# Side-chain swaps in a nanobody designed against a PqqD family protein

Target, a PqqD family protein from Ktedonobacterales: MLQRNQAVLWRELAGEAVLLDPQAGCSYNLNQVGTFIWKLLDGAHSPQEIATEIAQYYDIGYEQALLDVEKLIANLQQHNLLLAPPV

Starting nanobody: QVQLQESGGGLVQAGGSLRLSCAASGNIFSINRVGWYRQAPGKERELVAGIDGAGTTTYADSVKGRFTISRDNAKNTVYLQMNSLKPEDTAVYYCAVGVPVSDVGLYRISYWGQGTQVTVSS

Backbone model:
């Protein structure tokens, strides 16, 4: 299961995560929905389970929630914000 | 290439108001997320308010009902109206621009302002 890159420092401020990648020197902000997803990327939730939580919390369709979750995951991986999968 | 300039800080008595401005040297606010952050001495920087390209706003619980973030795209400026100020609002206030990395709420913080001091006396 996907999980946050442990080298990335982060805090939740005003319901929004602020991320710092100290190796790359880059900072990021997630909005409230992105923060909700980020917190569930803990190695214990599948994208489908996260999409279920999002769909219930924000009262949106599951299919749209899954698309949003998968897109955010891909973007986080592209920026090395998730732990790389084992080879 | 984009520069951000904060202004509007100063000394004010408790209960007073200030309006902070963040002006950009380019047309960057129409699609990007702008956040106001503050850092008091000995404390970590915290997000106070944010506004995205669609106009959706977010506020820290400590400032809800007192602070209002707004954007004027024609002037390339974002404002923070701060009412009912308290001594605990004393901090250096920074604006920051997050460039979208994802249309689902991930922004890279690409620009920071230099900060403007707000001091609220009791």
């Amino acid at each position: 299961m996907l999980q946050r890159n442990q080298a990335v420092l982060w805090r939740e401020l005003a319901g929004e995560a602020v991320l710092l990648d100290p190796q790359a020197g880059c900072s990021y902000n997630l909005n409230q929905v992105g923060t909700f997803i980020w917190k569930l990327l803990d190695g214990a939730h599948s994208p489908q389970e996260i999409a279920t939580e999002i769909a219930q919390y924000y009262d949106i369709g599951y299919e749209q929630a899954l698309l949003d979750v998968e897109k955010l995951i891909a973007n986080l991986q592209q920026h090395n914000l998730l732990l790389a999968p084992p080879v | 290439q984009v520069q951000l300039q904060e202004s509007g800080g100063g000394l004010v008595q408790a209960g007073g108001s200030l309006r902070l401005s963040c002006a950009a040297s380019g047309n960057i606010f129409s699609i990007n997320r702008v956040g106001w952050y503050r850092q008091a001495p000995g404390k970590e920087r915290e997000l106070v308010a944010g506004i995205d390209g669609a106009g959706t706003t977010t506020y820290a619980d400590s400032v809800k009902g007192r602070f209002t973030i707004s954007r004027d795209n024609a002037k390339n400026t974002v404002y923070l109206q701060m009412n009912s100020l308290k001594p605990e609002d004393t901090a250096v206030y920074y604006c920051a621009v997050g460039v979208p990395v994802s249309d689902v709420g991930l922004y890279r913080i690409s620009y920071w302002g230099q900060g403007t001091q707000v001091t609220v006396s009791s």

The site spanned target strands bearing E16 and S27 to L30, and an adjoining helical surface from D68 to H79. The binder's CDR3 paired its backbone with target S27, N29 and N31, while binder R33 in CDR1 formed a salt bridge with target E16. Numbering is sequential along each chain rather than by antibody convention. All structures and binding outcomes were computed, and none was measured.

Each candidate was built from, and compared with, the best design so far, called the incumbent.

## 1. R108A

R108A was probably a worse binder, by prediction. Binder R108 in CDR3 had lain against target Y28, and alanine is likely too short to cover that ring. No reliable pose emerged to confirm this.

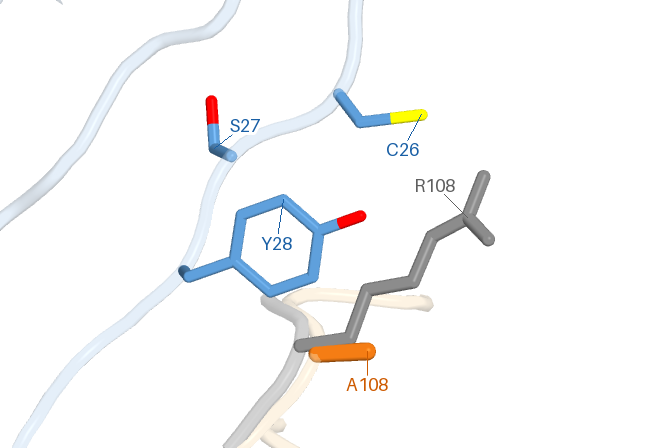
R108A beside target C26, S27 and Y28, with the old side chain gray, the new one orange and target residues blue. The close-ups each come from a single predicted structure, whose polar contacts are dashed; some don't hold up in repeat predictions, and the text doesn't count them.

## 2. I109M

I109M seemed to diminish predicted affinity. Binder I109 in CDR3 had made a backbone hydrogen bond with target S27 and rested on S27, Y28 and N29. The candidate's placement was uncertain, leaving the decline unexplained.

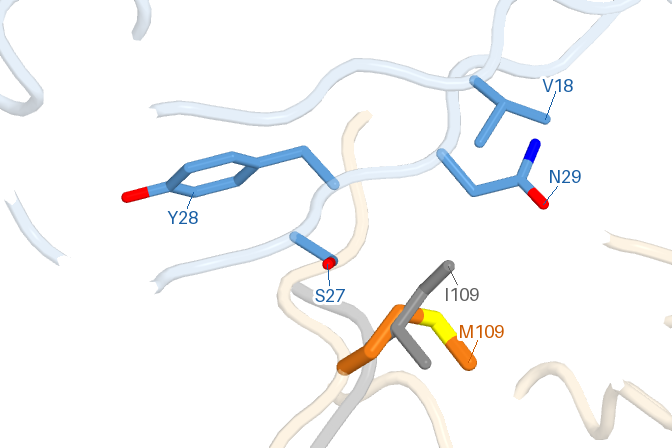
I109M with target V18, S27, Y28 and N29.

## 3. R33Q + V104N + L106V

R33Q + V104N + L106V yielded a binder expected to grip less firmly than the incumbent. The swaps removed the charge facing target E16, put an amide where valine had met target D68, K71 and L72, and shortened a leucine seated between target strand and helix. Without a dependable pose, their effects could not be separated.

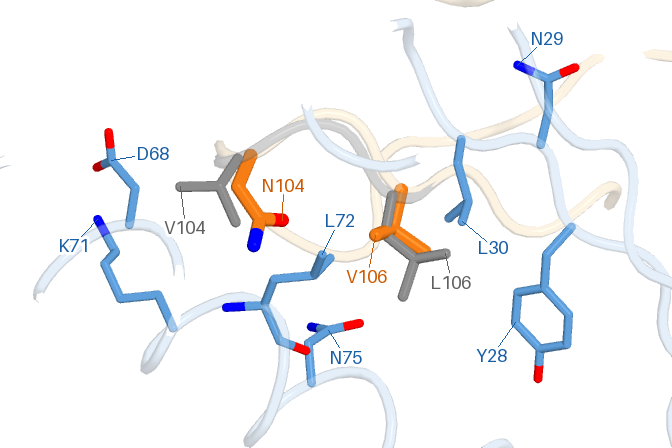
L106V and V104N near target Y28, L30, K71, L72 and N75.

## 4. V104S + R108K + I109M

Introducing V104S + R108K + I109M improved predicted binding, and all three were carried forward. Binder S104 left target D68, still touched K71 and L72, and hydrogen-bonded to N75. Binder K108 reached target C26 as well as Y28, while M109 kept the backbone bond to target S27 but stopped packing on N29.

Binder S102 lost its bond to target N75, binder D103 its salt bridge with target K71, and binder L106 its contact with target L72. Since I109M alone had fared worse, its effect apparently depended on its neighbors or was outweighed by them.

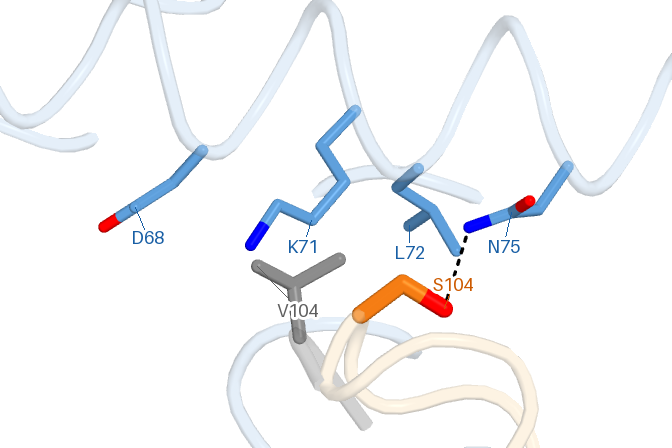
V104S with target D68, K71, L72 and N75.

## 5. G105Q

Carrying G105Q, the binder was predicted to bind like the incumbent, and the swap was not kept. Glutamine preserved the CDR3 backbone bond to target N31 and added packing on N31, V33 and G34. Binder S104, however, came away from target K71 and L72, possibly offsetting the gain.

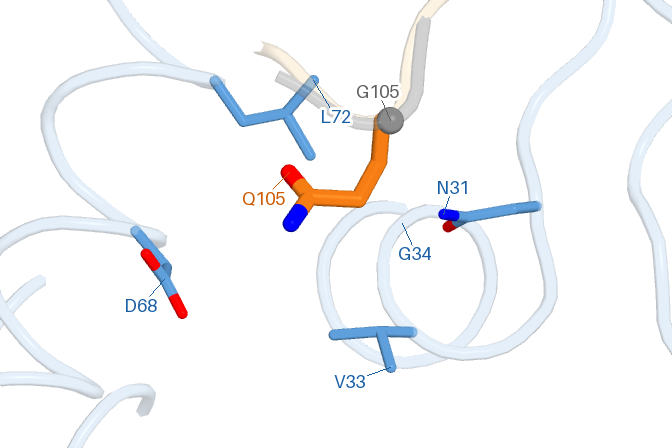
G105Q near target N31, V33 and G34.

## 6. T56I + T58I + G105Q

In predicted binding, T56I + T58I + G105Q made the binder superior to the incumbent, which it replaced. In CDR2, binder position 56 had no stable target contact before or after, and I58 rested on target A14 as threonine had. Binder Q105 packed on target N31 and V33, and S104 again left the helix.

Because G105Q alone had been neutral, the CDR2 swaps probably contributed, separately or in concert with it. Isoleucine may suit the methyl group of target A14 better than threonine.

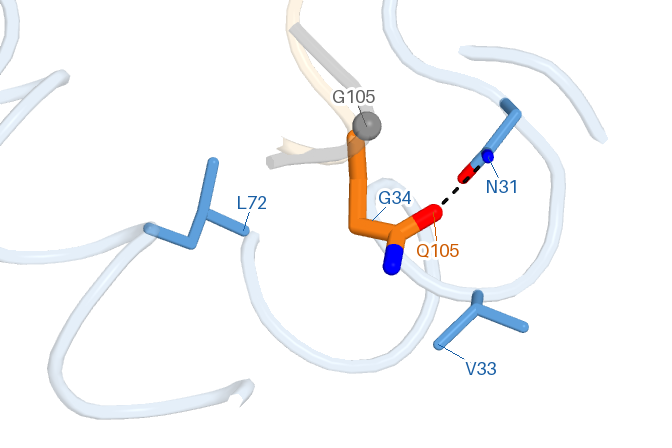
G105Q with target N31, V33, G34 and L72.

## 7. Y59S

Y59S was probably a neutral change, as modelled, and was not adopted. Both tyrosine and serine at this CDR2 position only grazed target L13, so the ring apparently offered little to the interface.

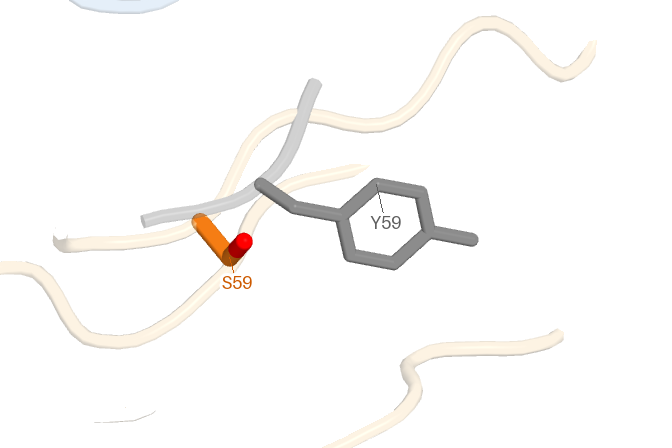
Y59S, with no target residue near enough to be drawn.

## 8. R33F

R33F seemed to leave predicted affinity intact, and the incumbent kept arginine. Phenylalanine gave up the salt bridge with target E16 but still packed on target N29. This suggested that a large side chain could serve here without a charge.

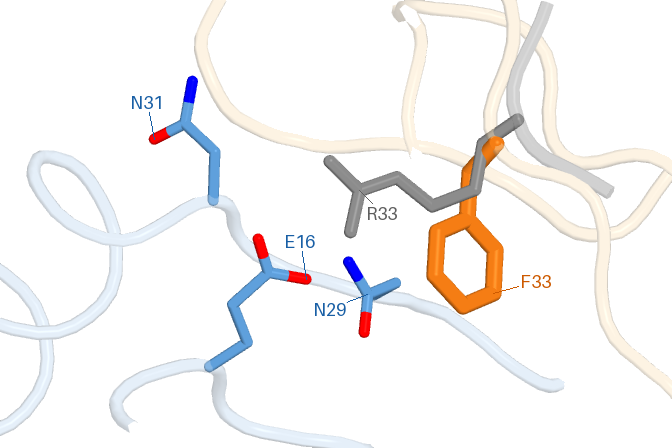
R33F with target E16, N29 and N31.

## 9. M109N

M109N yielded a binder computed to hold the target less firmly than the incumbent. Asparagine retained the backbone bond and packing at target S27 and added hydrogen bonds to S27 and N29. Binder Y37 also gained a bond to target N29, and binder A60 touched target L13. These additions did not explain the decline, although burying an amide can cost more in lost hydration than its bonds repay.

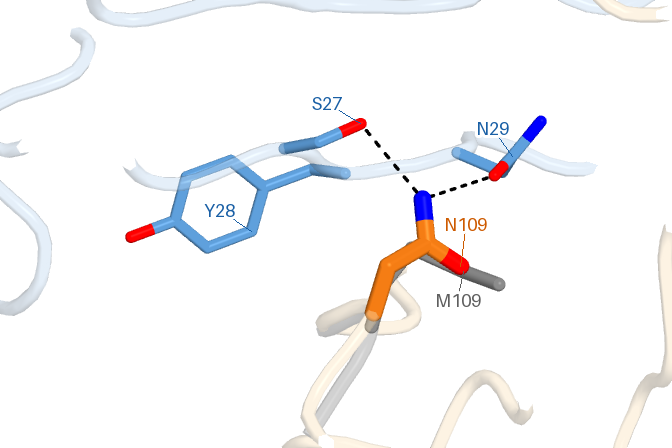
M109N with target S27, Y28 and N29.

## 10. I58L

Introducing I58L brought no shift in predicted binding, and isoleucine stayed. The CDR2 side chain's contact moved from target A14 to E16. The two equally sized hydrophobic residues appeared interchangeable here.

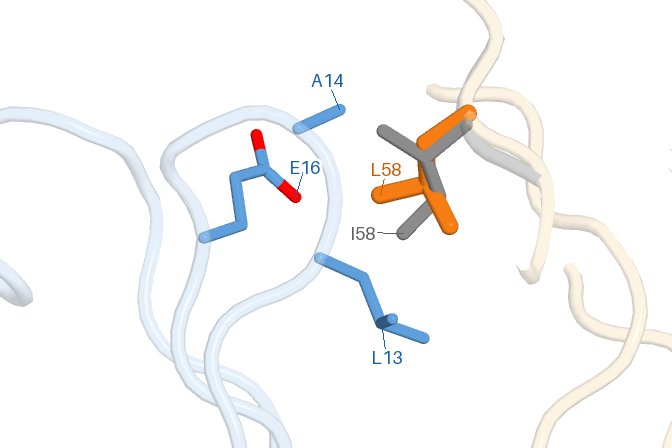
I58L with target L13, A14 and E16.

## 11. R33N

Carrying R33N, the binder was expected to bind worse than the incumbent. Asparagine lost both the salt bridge with target E16 and the packing on target N29, and found no lasting replacement. As uncharged phenylalanine had been tolerated, insufficient reach or bulk was the likelier cause.

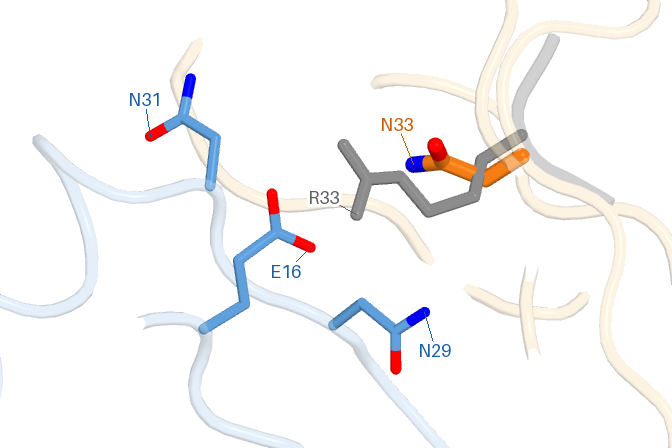
R33N with target E16, N29 and N31.

## 12. L106G

In predicted binding, L106G made the binder far inferior to the incumbent. Binder L106 had occupied a largely hydrophobic hollow lined by target Y28, L30, N75, L76 and L81. Glycine presumably left it empty and loosened CDR3, though the candidate could not be placed reliably.

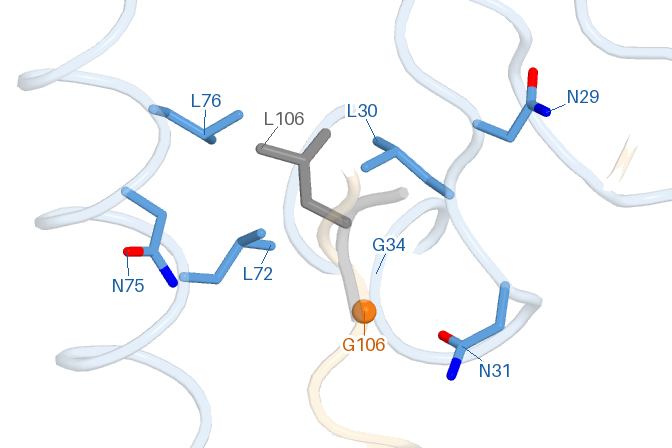
L106G near target L30, L72, N75 and L76.

## 13. R33N + D103G + Y107F

R33N + D103G + Y107F was probably a worse binder, by prediction. Binder N33 again lacked stable contacts, G103 lost aspartate's marginal contact with target K71, and F107 kept the backbone bond to target N29. R33N had already fared worse alone and may have sufficed, leaving the other swaps unresolved.

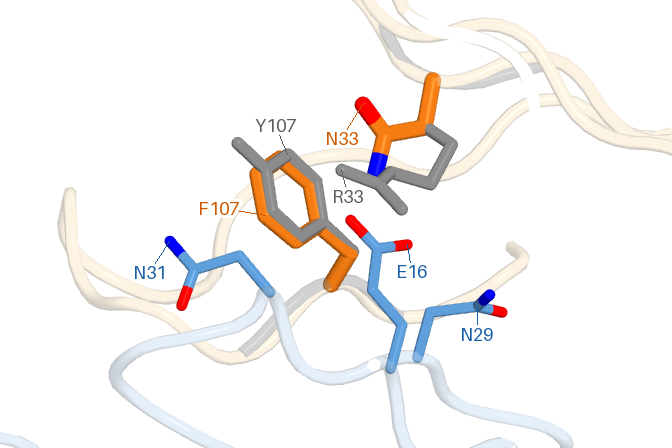
Y107F and R33N with target E16, N29 and N31.

## 14. S104N

S104N seemed to reduce predicted affinity. Binder S104 had no persistent target contact by this stage, whereas asparagine made a backbone hydrogen bond to target N31. However, binder V101 lost its backbone bond to target N75, and binder Q105 left target V33. The larger residue may have shifted the loop.

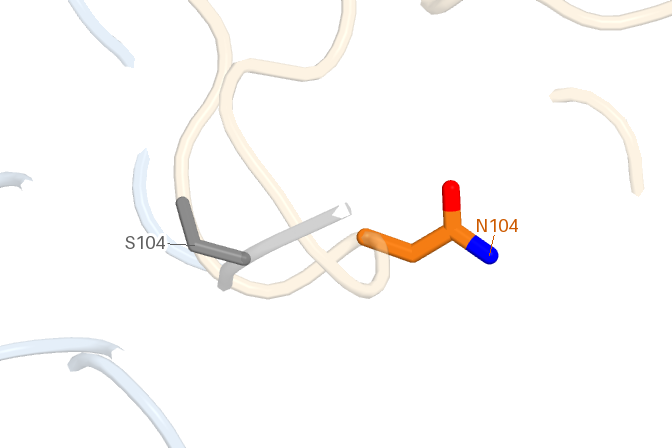
S104N, with the old binder laid onto the new pose and no target residue close enough to draw.

## 15. Y107V

Y107V yielded a binder predicted to grip more firmly, and it became the incumbent. Both residues made the same backbone bond with target N29, so the contacts did not explain the gain. Valine's preference for extended strands may have steadied this stretch of CDR3.

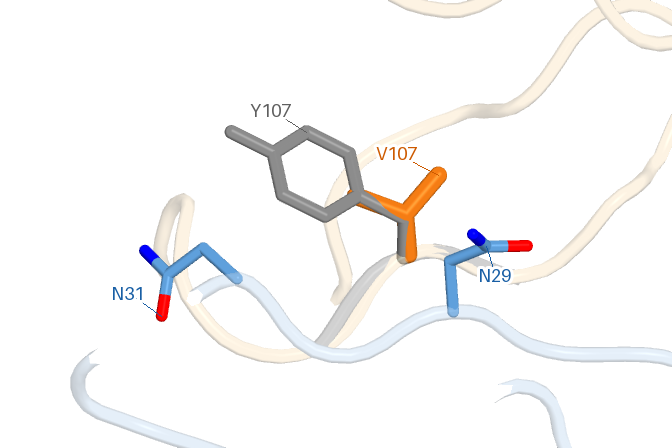
Y107V with target N29 and N31.

## 16. I58T + S104V + Q105G

Introducing I58T + S104V + Q105G, all returns to starting residues, caused a large decline in predicted binding. Binder T58 only brushed target L13 and A14, while G105 kept its backbone bond but lost packing on target N31 and G34. Binder V104 regained target K71 and L72, yet binder V101 lost its backbone bond to target N75. No single swap could be held responsible.

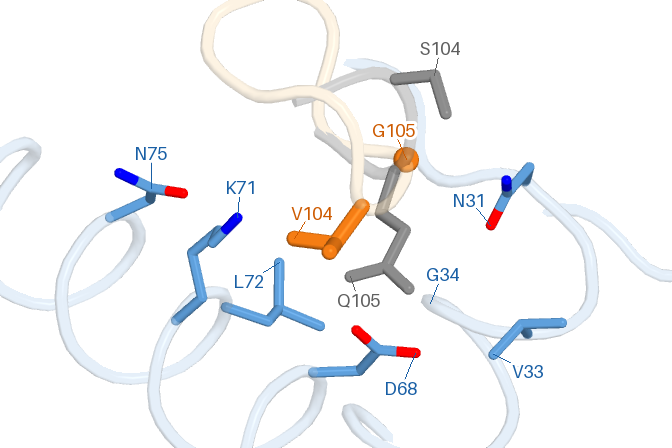
Q105G and S104V near target N31, G34, K71, L72 and N75.

## The final design and what the target favors

The best design was candidate 15, carrying T56I + T58I + V104S + G105Q + Y107V + R108K + I109M. It was predicted to bind far better than the start, with moderate confidence in the modelled interface.

Final nanobody: QVQLQESGGGLVQAGGSLRLSCAASGNIFSINRVGWYRQAPGKERELVAGIDGAGITIYADSVKGRFTISRDNAKNTVYLQMNSLKPEDTAVYYCAVGVPVSDSQLVKMSYWGQGTQVTVSS

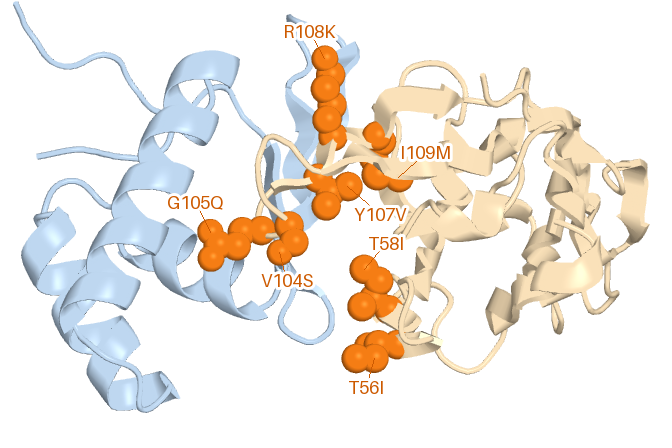
The whole final complex, with the target pale blue, the binder pale orange and side chains that differ from the start as orange spheres.

The predictions favored a CDR3 that paired the backbone of binder positions 105, 107 and 109 with target N31, N29 and S27, and seated binder L106 between the target's strand and helix. Along this stretch they favored valine over tyrosine at 107, a long side chain at 108 over target Y28, and methionine over asparagine at 109.

Elsewhere on the binder, they favored a large residue at 33 against target N29, with charge optional. Isoleucine or leucine at 58, serine at 104 and glutamine at 105 belonged to the best-performing combinations, although none was shown to help alone. Position 59 tolerated a much smaller residue.

The predictions argued against stripping the side chain from binder 106 or 108, and against asparagine at 33, 104 or 109. Extra hydrogen bonds alone were no assurance of better predicted binding.